Designing a minibinder for phosphinothricin N-acetyltransferase

How can a small protein grip a surface that mixes oily and charged groups? This site on phosphinothricin N-acetyltransferase from Limosilactobacillus sets leucine and proline beside glutamines, arginines and a lysine. A binder must cover nonpolar surface without leaving polar groups stranded away from water.

Target: MTIKFELATNKDLPKIVEIYNEAIPTHQSTADLEPITIDDRIDWFNSFDDTHPIWLIKANDETVGWVALEQMYGRAAYQKSAEIAIYLSPNGQGKGIGPQAIQFLKDQAKELGLKAIAAYVLSQNLPSRKMFERSGFAEWGHLPKVCIFDDIERDIYIYGYHPND

Starting binder, 82 residues: KNEYELLDNAFSKHPEEMEEFSKDLDKHFDEKGKGPESEEEFEEYKELIKEKFRDKMIYLFELKTEEELDLLAEFIVEIYQQ

This is the structural model for those sequences.
């Protein structure tokens, strides 16, 4: 199986939205509670640029996921920081793609001159928490009970990494 | 049964005990040094998890069968194999 990371273009947005929406009912990866539309994400997609890119994950030329270094909080002081997004379709899971995606993002963040990258992980998402912890990320924060899913409170863990350390 | 649904339910019903279990797993695998490097070693790690954490896994995840316990143990070893 050959894994490639390719910059996304506008024609990829429907697939990006499809994969994102597959994660919503799991209550593991996203705090969005309802499916989003392609239109909801046009401005979001157009906000990516050379310093904060979005890529497709291709397995044997099939799109099985996407990764991004998103702009953080929308304030100028954060311009050298990024929030990590990693989303895999069900057929891309359990194949070691997650750790490869993290290494790719670490390498890209270094080349792009980013100083900090961070992932926000729901407390119940044990696989993601262990993946970041064992990939050289440190726990930078713990936000107790900041998310609610079907009246159940969940925490957010913040895992951070400095590419140039 | 979807392992993500098992995690979601366990964290919902037993949040503090699941955090403790997570730390116990870290300690267990840190003592091993590295993840399994063969199918034989993978099975050994899986059996050790089942032996050490059987009662806690059954309780926290509301497991009903030995097959469910085996699948969860497999999932846990996979998480730490990375």
């Amino acid at each position: 199986m050959t894994i490639k990371f390719e910059l996304a273009t506008n024609k990829d947005l429907p697939k990006i939205v499809e994969i994102y929406n597959e994660a919503i009912p799991t209550h593991q990866s996203t705090a969005d509670l309802e499916p989003i539309t392609i239109d909801d994400r046009i401005d979001w997609f157009n906000s990516f640029d050379d310093t904060h890119p979005i890529w497709l994950i291709k397995a044997n030329d099939e799109t099985v996921g996407w990764v991004a270094l998103e702009q953080m909080y929308g304030r100028a002081a954060y311009q050298k920081s990024a929030e990590i997004a990693i989303y895999l379709s069900p057929n891309g899971q359990g194949k070691g793609i997650g750790p490869q995606a993290i290494q790719f993002l670490k390498d890209q963040a270094k080349e792009l001159g980013l100083k900090a990258i961070a992932a926000y992980v729901l407390s119940q998402n044990l696989p993601s928490r262990k993946m970041f912890e064992r990939s050289g990320f440190a726990e930078w924060g713990h936000l107790p009970k900041v998310c609610i899913f079907d009246d159940i409170e969940r925490d957010i863990y913040i895992y951070g990494y400095h590419p140039n350390d | 049964k979807n392992e993500y649904e098992l995690l979601d339910n366990a964290f919902s019903k037993h949040p503090e005990e699941m955090e403790e279990f997570s730390k116990d797993l870290d300690k267990h695998f840190d003592e091993k040094g590295k993840g399994p490097e063969s199918e034989e070693e993978f099975e050994e790690y899986k059996e050790l998890i089942k032996e050490k954490f059987r009662d806690k896994m059954i309780y926290l995840f509301e497991l009903k069968t030995e097959e469910e316990l085996d699948l969860l143990a497999e999932f846990i070893v996979e998480i730490y194999q990375q």

Every structure and ranking here is computed, and none has been checked by experiment. Each variant mutates the best design so far and is compared with it.

1. What does Ile49→Leu do? The binder's Ile49, in helix 3, has no lasting contact with the target. Result: the ranking is essentially unchanged, so Ile49 stays. Leucine makes no steady contact either, and a similar side chain outside the interface probably changes little.

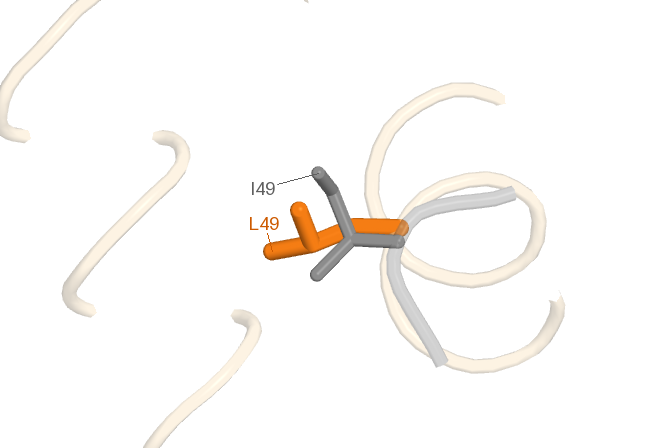
Ile49→Leu, with no target residue near enough to draw; close-ups show old side chains in gray, new ones in orange and target residues in blue. Each close-up shows one of several predicted models, with close polar atoms joined by dashes; the description keeps to bonds found in a majority of the models.

2. How does Leu7→Ile + Asp8→Tyr + Phe11→Ile + Asp26→Glu fare? In helix 1, Leu7 rests against the target's Leu126 and Pro127, Asp8 pairs with Arg154, and Phe11 lies against Ser123 and Gln124. Asp26, in helix 2, pairs with the target's Lys130. Result: it ranks far worse, with no reliable placement on the target. Reshaped packing and a lost charge could both contribute.

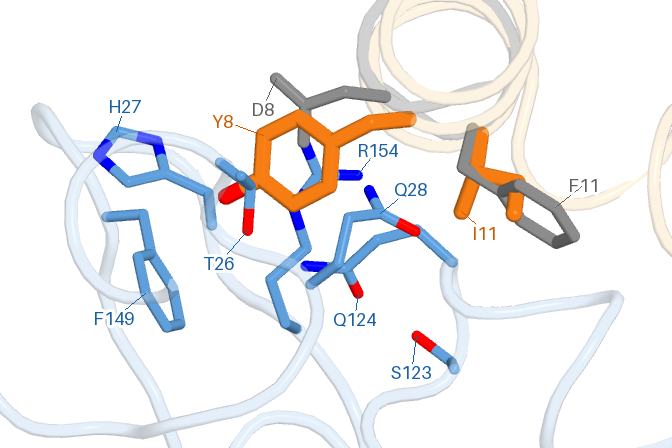
Phe11→Ile and Asp8→Tyr, overlaid on the earlier pose near target Gln28, Gln124 and Arg154.

3. What about Ser12→Gly? Ser12, in helix 1, sits against the target's Ile152. Result: it ranks better and is carried forward. Glycine only grazes Ile152 and Arg154, but the binder's Tyr4 gains contact with Thr26 and hydrogen bonds to Gln28 and Gln93. Removing the side chain may let helix 1 settle differently.

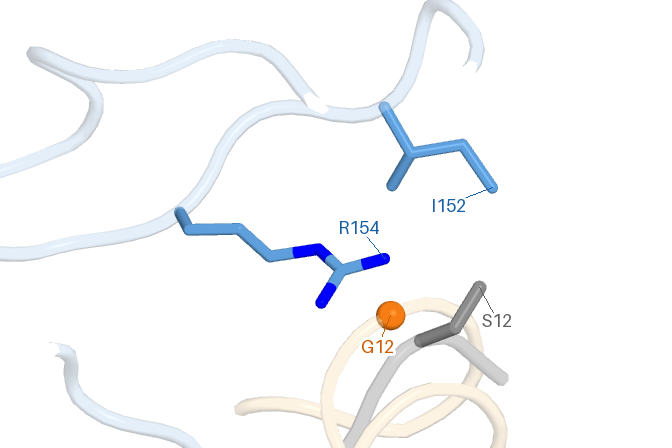
Ser12→Gly beside target Ile152 and Arg154.

4. What happens with Leu7→Thr + Asp8→His + Phe11→Gln + Gln82→Tyr? Leu7 and Phe11 pack as before, Asp8 now engages the target's His27 as well as Arg154, and the terminal Gln82 just brushes Pro99. Result: these mutations are expected to hurt badly, and the complex cannot be modelled with confidence. Making two hydrophobic positions polar is a plausible cause, though no mutation is isolated.

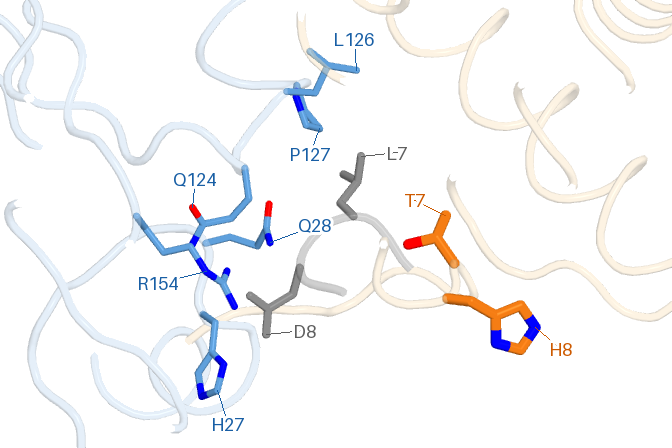
Asp8→His and Leu7→Thr, overlaid on the earlier pose near target His27, Leu126 and Arg154.

5. Where does Asp8→Asn + Lys64→Glu + Thr65→Ser + Leu71→Met land? Asp8 binds the target's His27 and Arg154 in the model, but also lies near the like-charged Asp150. Loop residues Lys64 and Thr65, and Leu71 in helix 4, make no steady contact. Result: it ranks better, and all four mutations are kept. Asn8 hydrogen-bonds to Gln28 and the Thr26 backbone, retaining its own backbone bond to Arg154. Phe11 now reaches Leu126, while Tyr4 loses its backbone bond to Gln28. A neutral amide may suit this mixed-charge spot, but the other three mutations, though still outside the interface, could share the credit.

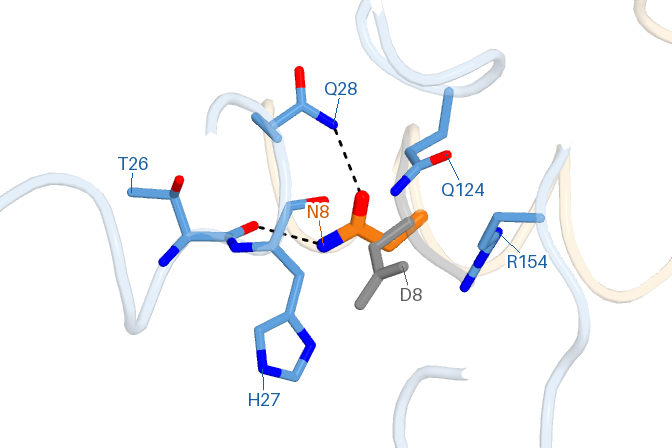
Asp8→Asn among target Thr26, His27, Gln28 and Arg154.

6. Does Asp30→Pro matter? Asp30, in helix 2, forms a salt bridge with the target's Arg134. Result: the ranking hardly moves, and Asp30 is retained. Pro30 hydrogen-bonds to Arg134 through its backbone, and the binder's Ser22 adds a backbone bond to Lys130. These may offset the lost salt bridge.

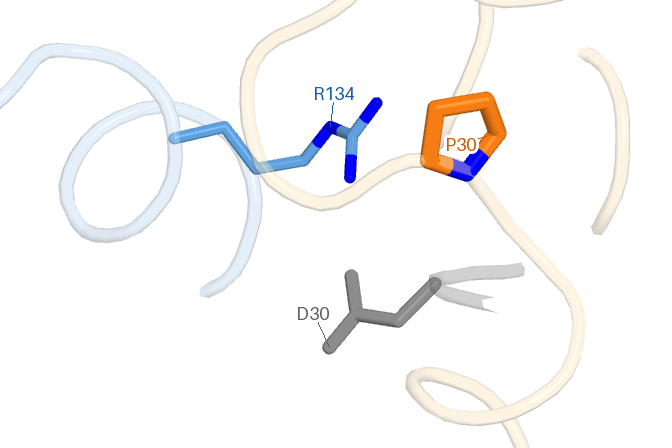
Asp30→Pro beside target Arg134.

7. What comes of Leu7→Val + Glu19→Gln + Ile79→Glu + Tyr80→Phe? Leu7 and helix 4's Ile79 both cover the target's Leu126 and Pro127. Glu19, in helix 2, bonds with Arg129 and Tyr157, while Tyr80 leans on Lys130 and Arg134. Result: it ranks much worse, with no dependable pose. Putting a charge against nonpolar surface while removing a salt bridge may be too costly.

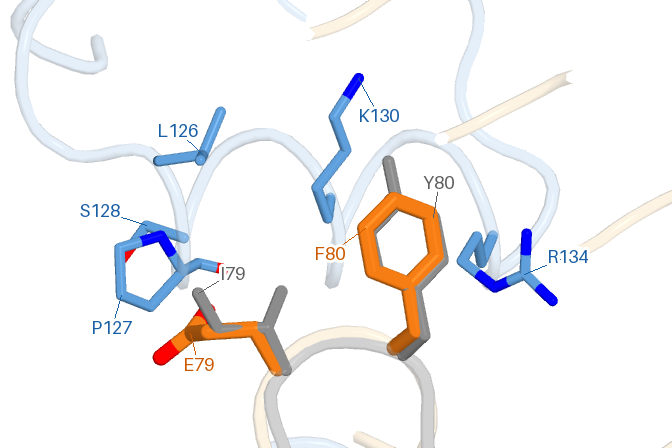
Ile79→Glu and Tyr80→Phe, overlaid on the earlier pose near target Pro127, Lys130 and Arg134.

8. And Asn8→Phe + Phe11→Asp + Gly12→Asp + Tyr80→Trp? Asn8 bonds with the target's Thr26 and Gln28, Phe11 covers Ser123, Gln124 and Leu126, Gly12 skims Ile152, and Tyr80 meets Lys130 and Arg134. Result: a large drop in rank, and the binder's placement is uncertain. Reversing the polar and nonpolar roles of positions 8 and 11 probably mismatches both, though any of the four could contribute.

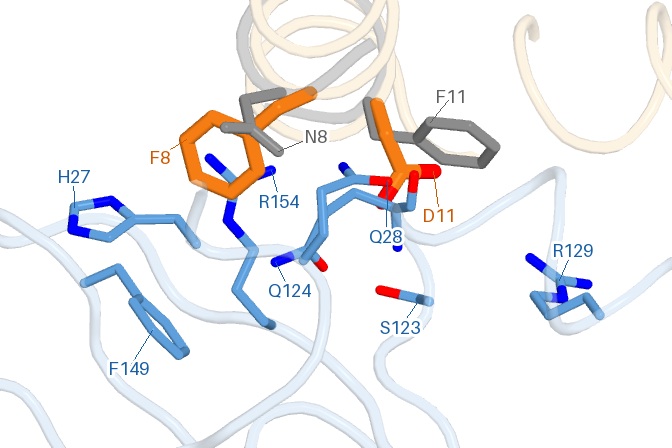
Asn8→Phe and Phe11→Asp, overlaid on the earlier pose near target Gln28, Gln124 and Arg154.

9. How does Asn8→Ser + Ser22→Asp + Asp26→Phe + Ile79→Phe compare? Asn8 reaches the target's Thr26 and Gln28, while Ser22, Asp26 and Ile79 all meet Lys130, by hydrogen bond, salt bridge and packing respectively. Result: the set is expected to hurt greatly, and no trustworthy complex emerges. Two new rings might crowd Lys130, but that remains a guess.

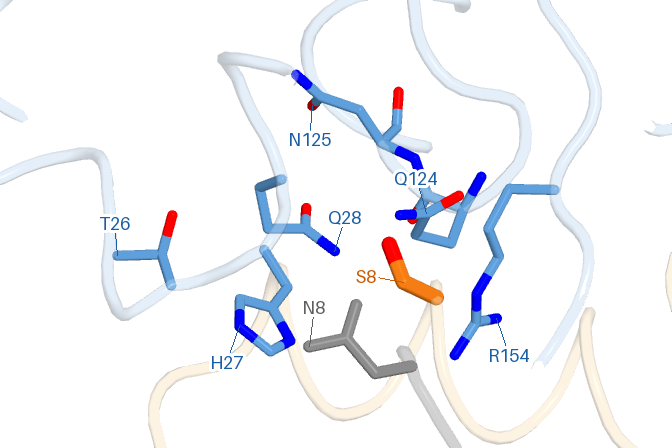
Asn8→Ser, overlaid on the earlier pose near target Thr26, Gln28 and Arg154.

10. What does Leu7→Ile do alone? Leu7 nestles against the target's Leu126 and Pro127. Result: it ranks worse. Ile7 only brushes Gln28, Gln124 and Leu126, and loses Pro127. Isoleucine is just as oily but branches closer to the backbone, so shape is the likely difference.

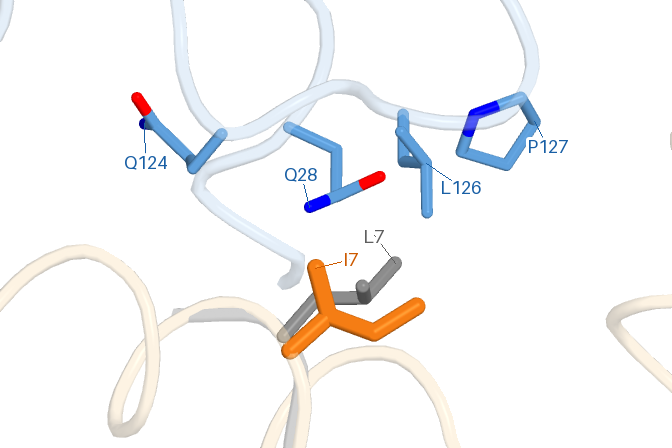
Leu7→Ile near target Gln28, Gln124, Leu126 and Pro127.

11. What is the effect of Phe11→Glu? The binder's ring spans the target's Ser123, Gln124 and Leu126. Result: this ranks far worse. Glu11 still lies against Ser123 and Gln124, adding a hydrogen bond to Ser123 and a salt bridge to Arg154. However, the Leu126 contact disappears, as does Glu19's bond to Tyr157. The new polar bonds apparently cannot replace a broad hydrophobic face.

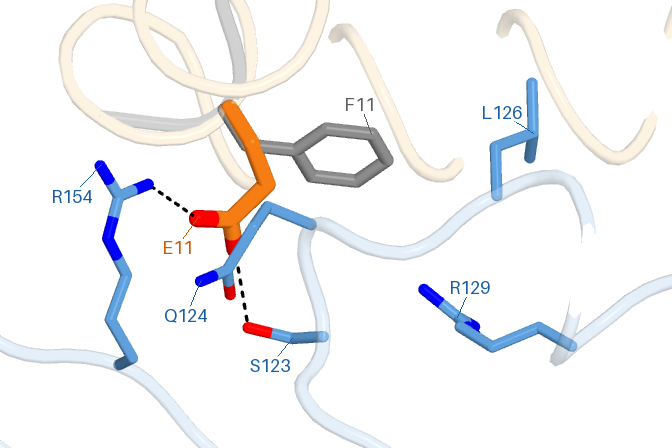
Phe11→Glu near target Ser123, Gln124, Leu126 and Arg154.

12. How about Glu3→Gln + Leu7→Phe + Asn8→Asp + Gly12→Asp? Glu3 has no steady partner. Leu7 covers the target's Leu126 and Pro127, Asn8 bonds with Thr26, Gln28 and Arg154, and Gly12 lightly touches Ile152 and Arg154. Result: it ranks much worse. Gln3 grazes Gly94, Phe7 keeps leucine's partners, Asp8 holds only Gln28, and Asp12 pairs with Arg154. The binder's Tyr4 abandons Thr26, Gln28 and Gln93 for Pro127, while its Met18 reaches Leu126 and its Phe75 reaches Met131. Helix 1 seems to shift, with no single mutation clearly responsible.

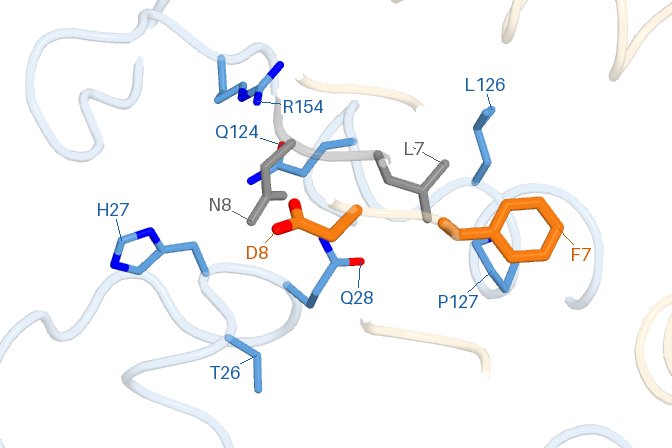
Asn8→Asp and Leu7→Phe near target Gln28, Leu126, Pro127 and Arg154.

13. What follows from Leu7→Asn + Asn8→Gln + Ile79→Met + Tyr80→Asp? Leu7 and Ile79 share the target's Leu126 and Pro127, Asn8 bonds with Thr26 and Gln28, and Tyr80 rests on Lys130 and Arg134. Result: the variant ranks far worse and has no well-defined pose. Lost hydrophobic cover at positions 7 and 80 is one possible reason.

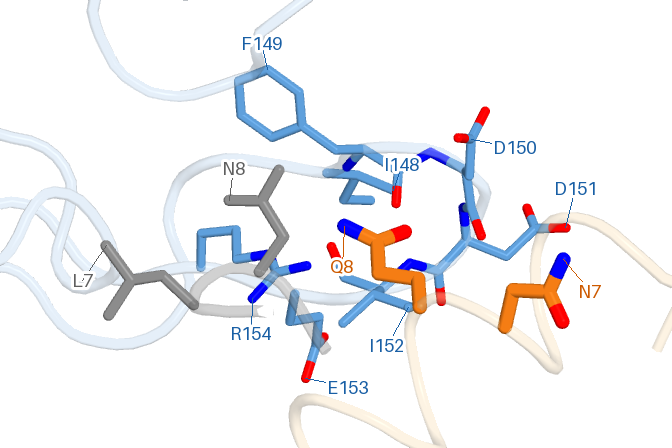
Asn8→Gln and Leu7→Asn, overlaid on the earlier pose near target Asp150, Ile152 and Arg154.

14. Where does Tyr4→Lys + Glu19→Tyr + Ser22→Trp + Asp26→Tyr rank? Tyr4 contacts the target's Thr26, Gln28 and Gln93, Glu19 pairs with Arg129, and Ser22 and Asp26 hold Lys130. Result: it ranks far worse, with the docking left uncertain. The bulky aromatics on helix 2 cannot form salt bridges, and losing Tyr4's ring may add to the cost.

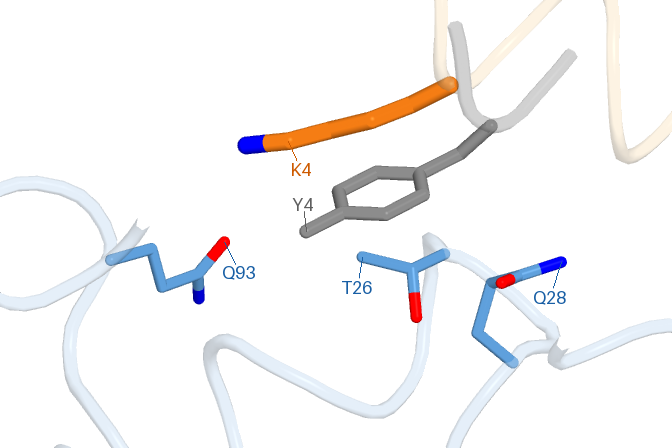
Tyr4→Lys, overlaid on the earlier pose near target Thr26, Gln28 and Gln93.

15. What does Ile79→Arg bring? Ile79 fits against the target's Leu126, Pro127 and Lys130. Result: it is expected to hurt substantially. Arg79 keeps Pro127 and reaches Gly94 but loses the other two, while the binder's Asp26 gains packing against Lys130. A long, positive side chain probably suits a nonpolar patch beside a lysine poorly.

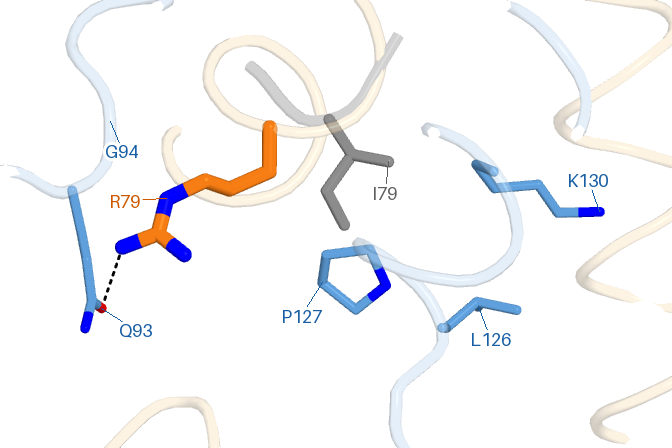
Ile79→Arg near target Gly94, Leu126, Pro127 and Lys130.

16. Does Asp26→Glu make a difference? Asp26 pairs with the target's Lys130, close to the like-charged Glu133. Result: it ranks worse. Glu26 keeps both relationships, but Ser22 loses its bond to Lys130 and Tyr80 its contact with Arg134. The extra methylene may displace these neighbors.

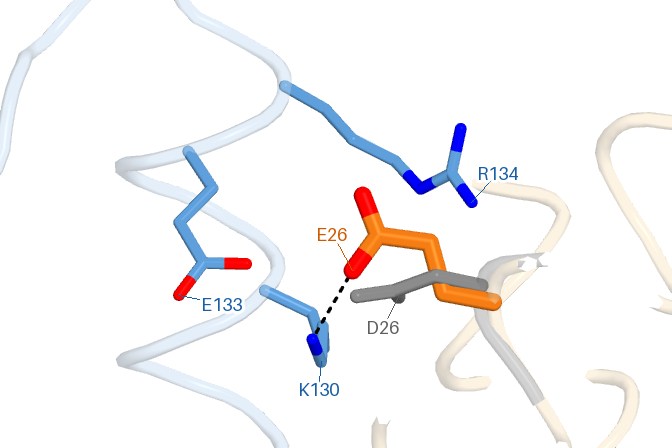
Asp26→Glu near target Lys130, Glu133 and Arg134.

17. What happens with Phe11→Arg? Phe11 lies across the target's Ser123, Gln124 and Leu126. Result: the rank falls steeply, and no convincing pose is found. Repulsion from the target's Arg129 and Arg154 could contribute, but glutamate also fared badly here, so losing the hydrophobic ring is the simpler explanation.

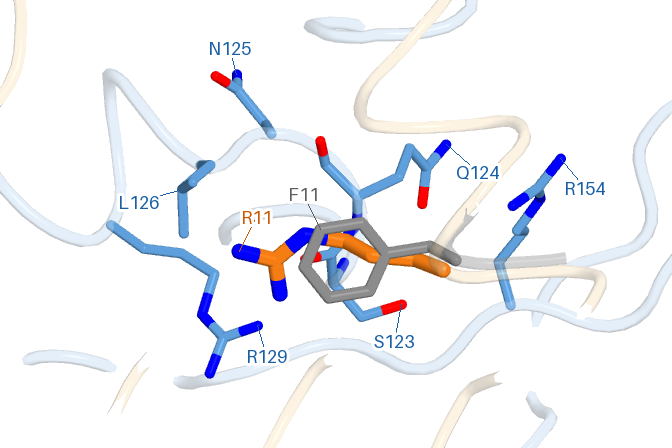
Phe11→Arg, overlaid on the earlier pose near target Leu126, Arg129 and Arg154.

The best design overall is variant 5, carrying Asp8→Asn + Ser12→Gly + Lys64→Glu + Thr65→Ser + Leu71→Met. It ranks far better than the start, with a confidently predicted interface.

Final binder: KNEYELLNNAFGKHPEEMEEFSKDLDKHFDEKGKGPESEEEFEEYKELIKEKFRDKMIYLFELESEEELDMLAEFIVEIYQQ

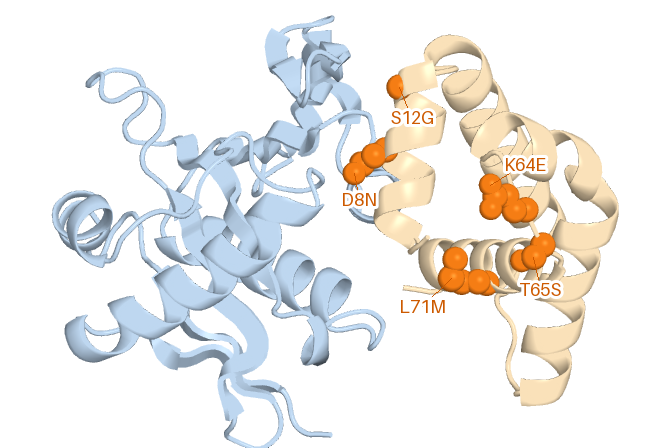
The final complex, with the target pale blue, the binder pale orange and side chains that differ from the start as orange spheres.

What does this target want? The predictions favor hydrophobic cover over its Leu126 and Pro127, supplied by the binder's Leu7, Phe11, Phe75 and Ile79. Position 7 prefers leucine to isoleucine, position 11 its ring to either charge, and position 79 isoleucine to arginine.

Around that patch, they favor glycine over serine at binder position 12, with Tyr4 and, less certainly, Asn8 bonding to the target's Thr26, Gln28 and Gln93 region. The binder's Glu19 and a short Asp26 answer the target's Arg129 and Lys130, supported by Ser22 and Tyr80, while position 30 tolerates proline. The modelled results argue against putting charges on the hydrophobic patch, trading packing for a salt bridge, or assuming that a similar side chain will fit equally well.